Shaping a nanobody against a SUKH-3 domain protein

The surface this nanobody covers is a patchwork of strands, loops and short stretches of helix, with both nonpolar and charged side chains. It belongs to the target, a SUKH-3 domain containing protein from Actinomycetes.

Target sequence: MASRFGRLPDGWTLARVAQVAMAEDAALMPLHTPVLLDGTPVQPSLIIQVGGLCVVREDGYLVGGMDDSGVISCWASYGDDLADVLRGL

Starting nanobody: EVQLVESGGGLVQAGGSLRLFCAASGFTVSSYTMAWLRQAPGKRREWVALITPRGNTFYAKSVKDRFTISRDNAKNTVSLQMNSLKPEDTAIYFCAKLGRTAASSYDSWGQGTQVTVSS

In silico complex, binder last:
């Protein structure tokens, strides 16, 4: 049925995500997690928690943070390369 | 015992500038992503700016090009320079330390400093 979580790009693991971001670990978030871009809901295809931040794929990659109510607000956009986003953290 | 103490808030006229400071103790600021958040009356706390251990910076769209986050590793402080202030920037501003684990967004934050921008 519908995937609860998104899929990392080919060749990626959560360990590699954490390593590139210089974080202790990384985790996937459920795709139903509310995500806003400039206050407007978006539908993510991948949500990664890493380094206290969230990396979200919609068309390209977005960076944001999760608030106390579990909503992710994104404030920066990147292209389509996950490594570039993670190195920018 | 991690501690974060914000200062530099106050009353300022629209178009003015203000610089906030965050004094950190119990950890090294350059080892963690540090952030400024703000909370206006009746609104959710929102991210304003952050600086990563690599020194890369991110800004909310509403403050980009007006606010600058920086850090002074020798003094173990983080600063927020706020220019071209608007009444909608009125809020309590918090300095926050982000954890390095995926399960934690925040480890610590201070008590906040009030910024009030009059029209």

All structures and binding effects here come from evaluating computer-modelled interfaces, and none is measured. Numbering runs sequentially along each chain and follows no antibody scheme. Every swap is in the binder, and each mutant is compared with the best design so far, called the reference.

Gly99, in the binder's CDR3 loop, only grazes target Gly51 and Gly52. What does Gly99→Pro do?

Prediction: The modelled interaction gets much stronger, and this mutant becomes the reference. Pro99 rests against target Gly52, and binder Pro99 and Thr101 both form main-chain hydrogen bonds with that glycine. Proline probably stiffens the loop in a shape that suits the target.

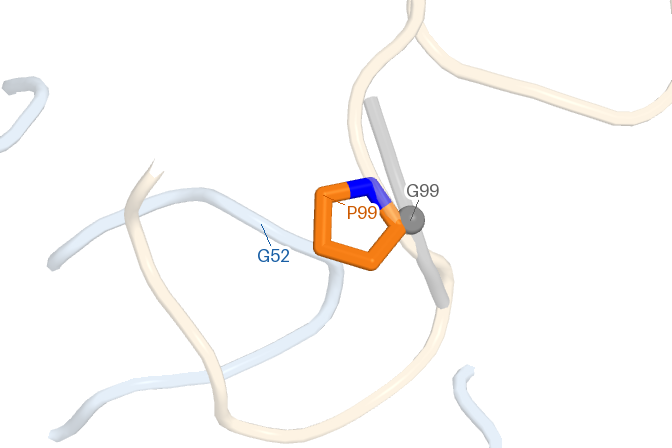
Gly99→Pro beside target Gly52, with the old side chain in gray, the new one in orange and the target in blue. Here and below, any dashes link polar atoms that lie close in one sampled model; the text follows the consensus of the predictions, so the two can differ.

Next door, binder Leu98 lies against target Gly52 and Leu53. How does Leu98→Gly fare?

Prediction: Predicted binding is greatly reduced. No reliable bound arrangement emerges, so there are no new contacts to inspect. Losing nonpolar bulk may leave a gap and loosen CDR3.

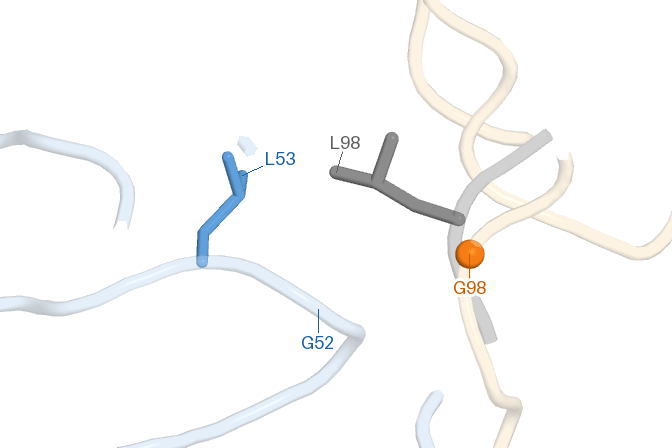
Leu98→Gly with target Gly52 and Leu53.

Arg100 in CDR3 lies along target Glu24, forming both a salt bridge and a hydrogen bond between backbones. What follows from Arg100→Glu?

Prediction: The swap is expected to hurt badly. Glu100 touches target Ala23 and Glu24 and hydrogen-bonds to the backbone of Glu24 and Gly51, but the salt bridge is gone. Elsewhere, binder Thr33 and Thr101 gain contacts while Trp47 and Phe58 lose some. The likely cost is a negative charge placed beside an acidic target loop.

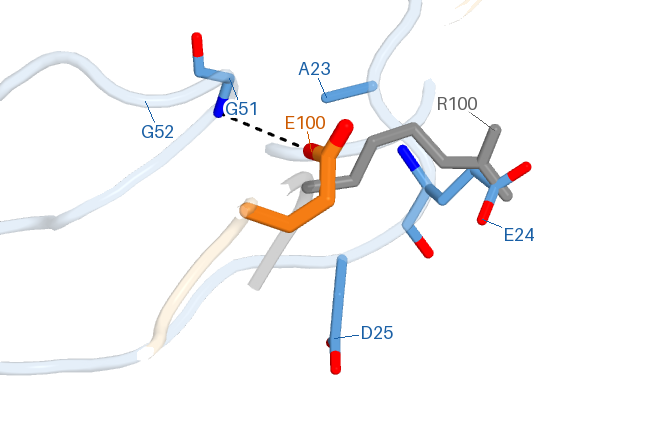
Arg100→Glu near target Ala23, Glu24, Asp25 and Gly51, with the old binder laid onto the new pose.

In CDR2, Arg54 hydrogen-bonds to the backbone of target Val20, Leu86, Arg87 and Leu89, and leans on Met22 and Arg87. What happens with Arg54→Trp?

Prediction: It is predicted to destabilize the complex severely. Trp54 touches target Met22 and Leu89 but makes none of those hydrogen bonds, and binder Phe58 loses contact with target Val63 and Trp75. The large ring seems to give up the polar bonds with little in return.

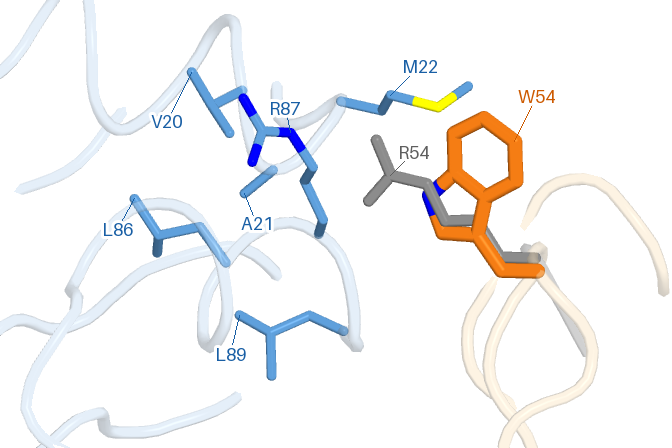
Arg54→Trp among target Val20, Met22, Leu86, Arg87 and Leu89.

Tyr106, late in CDR3, forms a hydrogen bond with target Asp68. What is the effect of Tyr106→Asp?

Prediction: The modelled interaction gets far weaker. Asp106 has no lasting contact with the target, and binder Phe58, Leu98 and Thr101 each lose a contact. Aspartate is probably too short to replace tyrosine, and target Asp68 would tend to repel it.

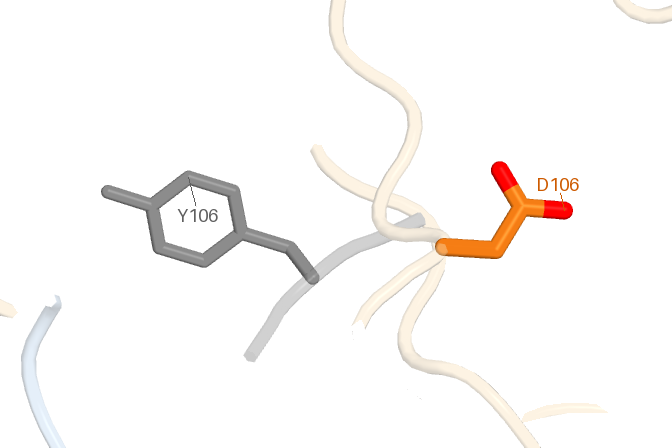
Tyr106→Asp, with the old binder laid onto the new pose and no target residue near enough to draw.

Phe58 in CDR2 sits on target Val63, Trp75, Ala76 and Tyr78, all in strands. How does the complex respond to Phe58→Lys?

Prediction: Predicted binding is sharply reduced. Lys58 keeps contact with target Trp75 and hydrogen-bonds to Tyr78, but no longer covers Val63 or Ala76. A slender, charged chain is probably a poor substitute for a ring on this hydrophobic patch.

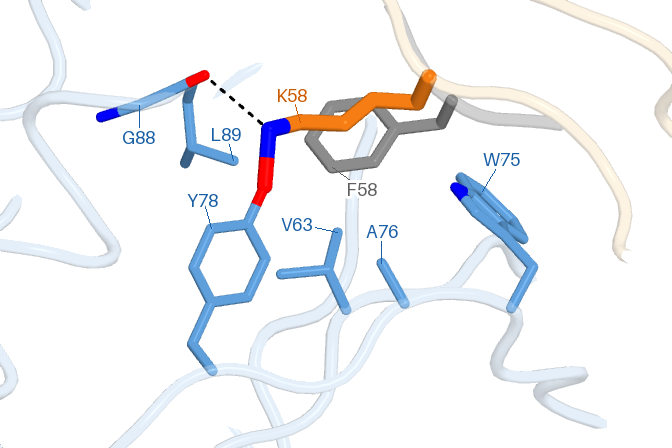
Phe58→Lys with target Val63, Trp75, Ala76 and Tyr78.

Leu50, at the start of CDR2, also touches target Trp75. What does Leu50→Pro bring?

Prediction: The swap is expected to help, and it joins Pro99 in the reference. Pro50 contacts both Leu53 and Trp75 of the target. Binder Thr33 and Trp47 now reach target Leu53 too, and Thr33 bonds to the backbone of target Gly51, although binder Thr101 and Ala102 each give up a contact. The compact ring may let the surfaces settle closer around target Leu53.

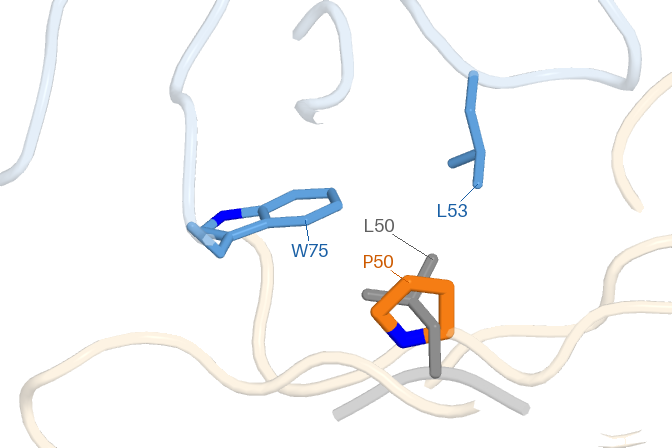
Leu50→Pro with target Leu53 and Trp75.

In this reference, binder Arg54 keeps its bonds to the target backbone and lies against target Met22, Arg87 and Leu89. How does Arg54→Thr compare?

Prediction: Predicted binding is reduced. Binder Thr54 and Thr52 both hydrogen-bond to the backbone of target Gly88, but arginine's network disappears. Binder Thr33 also loses its bond to target Gly51, and Pro50 its contact with target Leu53. The new local bonds apparently fall short of replacing arginine's longer reach.

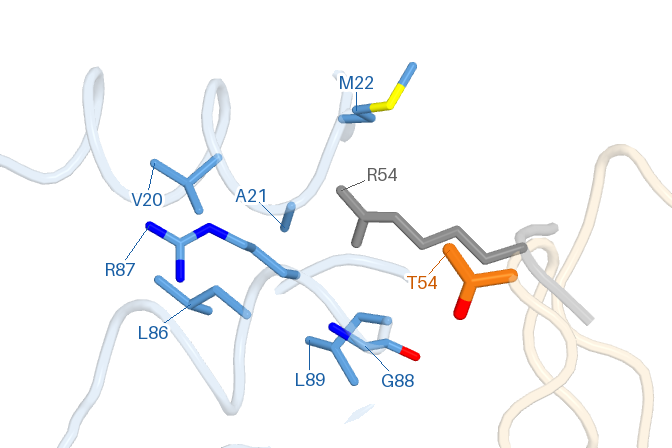
Arg54→Thr among target Val20, Met22, Leu86, Arg87, Gly88 and Leu89.

Thr33 in CDR1 touches target Leu53 and hydrogen-bonds to the backbone of target Gly51. What comes of Thr33→Met?

Prediction: The modelled interaction weakens greatly. Met33 loses both contacts and touches target Leu89 instead. Binder Pro50 parts from target Leu53, and binder Trp47 loses a hydrogen bond to the backbone of target Met66. The longer side chain may crowd the interface and shift the nanobody.

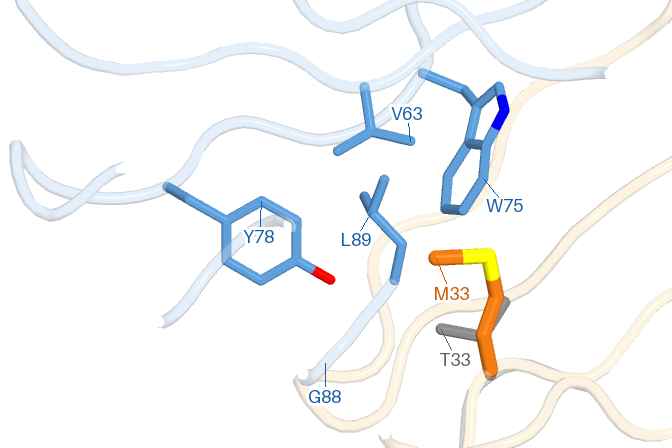
Thr33→Met near target Val63, Trp75, Tyr78 and Leu89, with the old binder laid onto the new pose.

Binder Leu98 now rests on target Gly52. Where does Leu98→Asn lead?

Prediction: This swap is predicted to destabilize the complex strongly. As with glycine, the nanobody cannot be placed with confidence. Asparagine is close to leucine in size, which suggests that the position needs nonpolar surface as well as bulk.

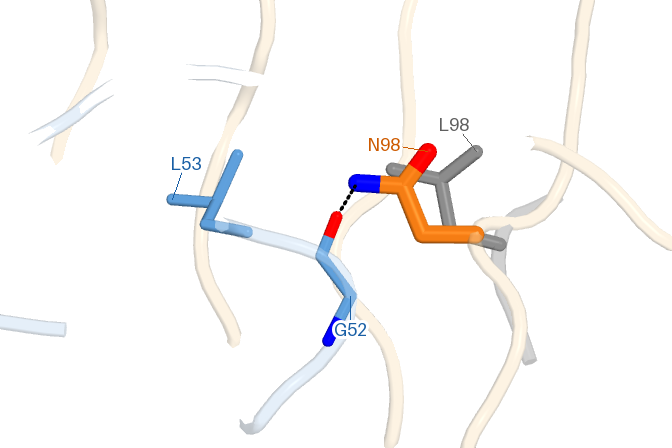
Leu98→Asn with target Gly52 and Leu53.

Starting again from binder Leu98 against target Gly52, what does Leu98→Tyr do?

Prediction: Predicted binding is essentially unchanged, and the reference keeps leucine. Tyr98 still covers target Gly52. Binder Ala102 gains contact with target Asp25, while binder Arg54 and Pro99 each lose a hydrogen bond. The ring plausibly supplies the nonpolar bulk that glycine and asparagine lack.

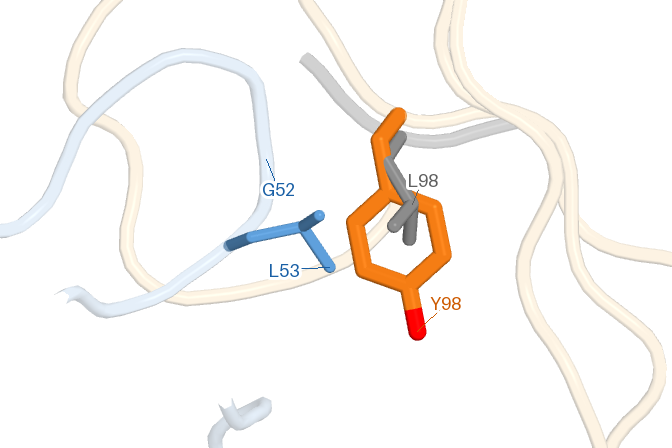
Leu98→Tyr with target Gly52 and Leu53.

Back in CDR2, Arg54 links the backbone of target Val20 with that of Leu86, Arg87 and Leu89. What about Arg54→Pro?

Prediction: The modelled interaction stays about as strong, and arginine remains in the reference. Pro54 lies on target Gly88 and Leu89, and binder Thr52 bonds to the backbone of that glycine. Binder Thr33 and Pro50 lose the same contacts as in the Thr54 mutant. Here, however, binder Arg100 gains hydrogen bonds to the backbone of target Ala21 and Leu89, so a second arginine may be taking over the role of the first.

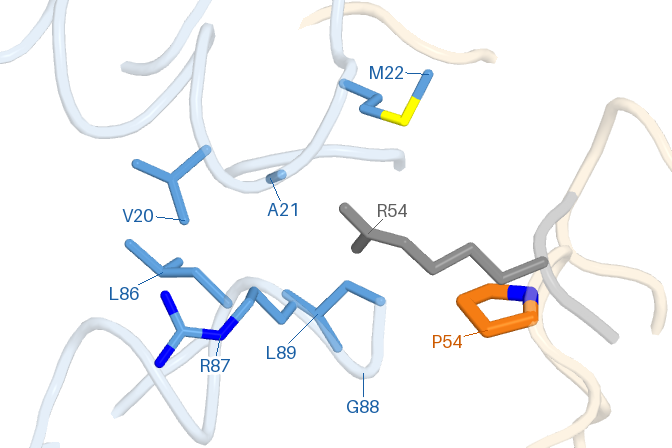
Arg54→Pro among target Val20, Ala21, Met22, Arg87, Gly88 and Leu89.

Binder Pro50 nestles against target Leu53 and Trp75. How does Pro50→Glu turn out?

Prediction: It is expected to hurt severely, and no dependable model of the bound state results. Leucine and proline are both nonpolar, so the likely problem is burying a charge against hydrophobic side chains.

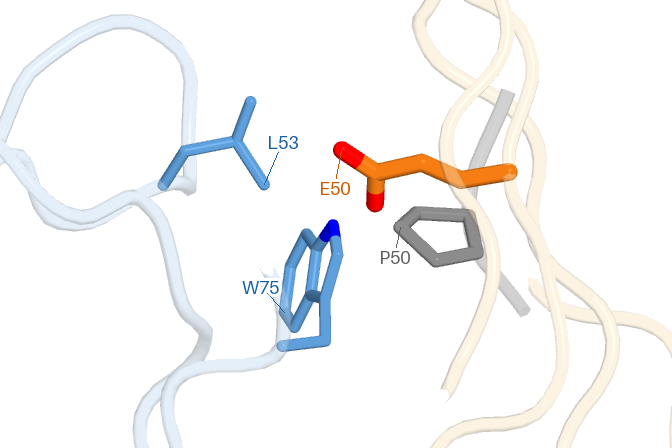
Pro50→Glu with target Leu53 and Trp75.

Besides bonding to the target backbone, binder Arg54 touches target Met22, Arg87 and Leu89. What is the result of Arg54→Tyr?

Prediction: The modelled interaction gets weaker. Tyr54 touches those same residues, and binder Ala102 gains contact with target Asp25, but the hydrogen bonds go unreplaced. Covering this site seems insufficient when its backbone groups are left without a partner.

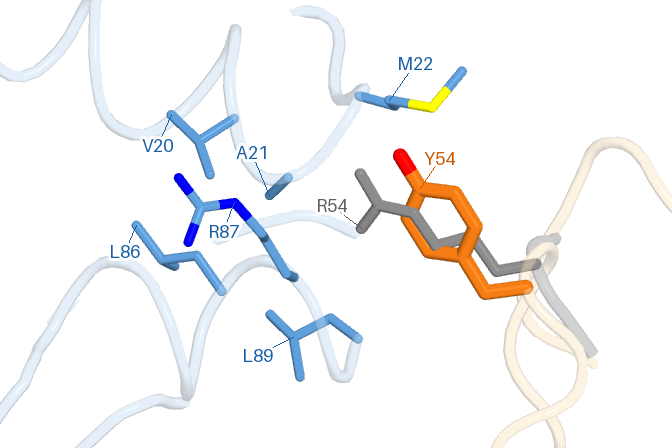
Arg54→Tyr among target Val20, Met22, Leu86, Arg87 and Leu89.

The ring of binder Phe58 currently covers target Val63, Trp75 and Ala76. What changes with Phe58→Val?

Prediction: Predicted binding is reduced. Val58 touches target Val63 and Tyr78, and its backbone hydrogen-bonds to target Trp75, but the packing against Trp75 and Ala76 is lost. Binder Asn56 gains contacts with target Leu89, while binder Trp47 loses its hold on target Leu53 and Met66. Valine is suitably nonpolar but probably too small for the patch.

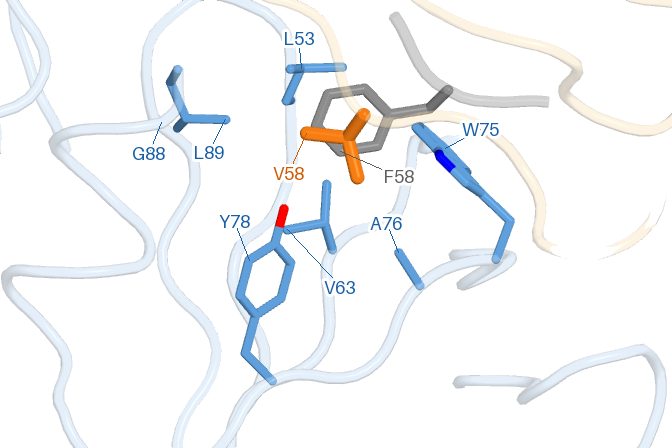
Phe58→Val with target Leu53, Val63, Trp75, Ala76 and Tyr78.

The neighbouring CDR2 residue, Tyr59, only brushes target Trp75. How does Tyr59→Trp fare?

Prediction: The swap is predicted to destabilize the complex. Trp59 makes the same glancing contact, so the contacts do not explain this result.

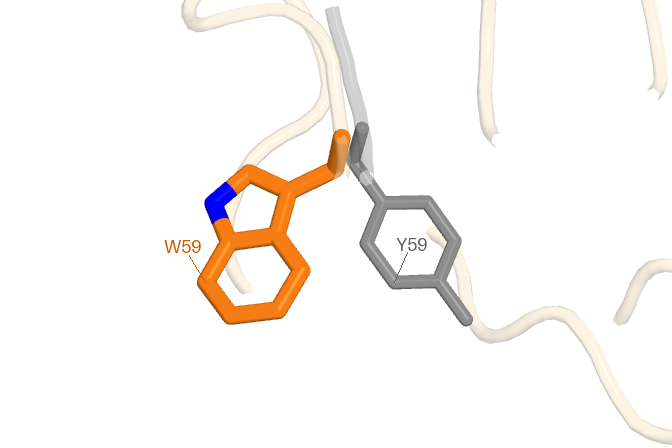
Tyr59→Trp, with no target residue near enough to draw.

Binder Thr33 still leans on target Leu53 and bonds to the backbone of target Gly51. What happens with Thr33→Gly?

Prediction: Predicted binding is improved, and this mutant becomes the reference. Gly33 makes no persistent target contact. Binder Ala102 regains contact with target Asp25, while binder Pro99 loses its main-chain bond to target Gly52. These contacts alone do not explain the gain, but together with the methionine mutant it suggests that space is tight here.

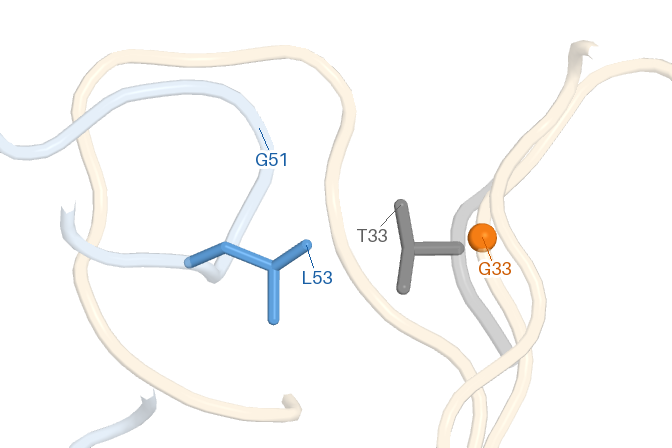
Thr33→Gly with target Gly51 and Leu53.

The best design overall carries Thr33→Gly + Leu50→Pro + Gly99→Pro. Its predicted binding is greatly improved over the start, and its interface is modelled with confidence.

Final nanobody: EVQLVESGGGLVQAGGSLRLFCAASGFTVSSYGMAWLRQAPGKRREWVAPITPRGNTFYAKSVKDRFTISRDNAKNTVSLQMNSLKPEDTAIYFCAKLPRTAASSYDSWGQGTQVTVSS

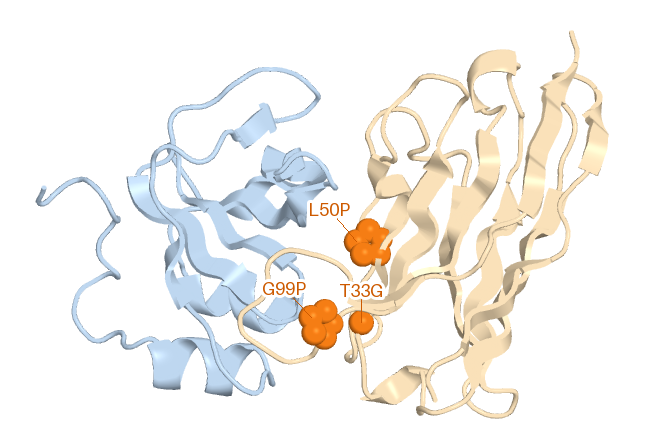
The whole final complex, with the target in pale blue, the binder in pale orange and the side chains that differ from the start as orange spheres.

For this target, the predictions favor nonpolar cover over the strand residues Leu53, Val63, Trp75, Ala76 and Tyr78. The binder supplies it with framework Trp47, a compact proline at 50, an aromatic ring at 58 and a bulky residue at 98, where leucine and tyrosine do about equally well. Proline is favored over glycine at binder position 99, glycine over larger residues at 33, and tyrosine over tryptophan at 59.

Around that core, the predictions favor polar partners: binder Arg100 for target Glu24, binder Tyr106 for target Asp68, and binder Arg54 for the backbone of target Val20, Leu86 and Leu89. Proline is the only tested replacement at 54 that keeps pace, possibly with help from Arg100. On the binder, the models argue against charge at 50 or 58, acidic residues at 100 or 106, glycine or asparagine at 98, valine at 58, threonine or aromatic rings at 54, and a long side chain at 33.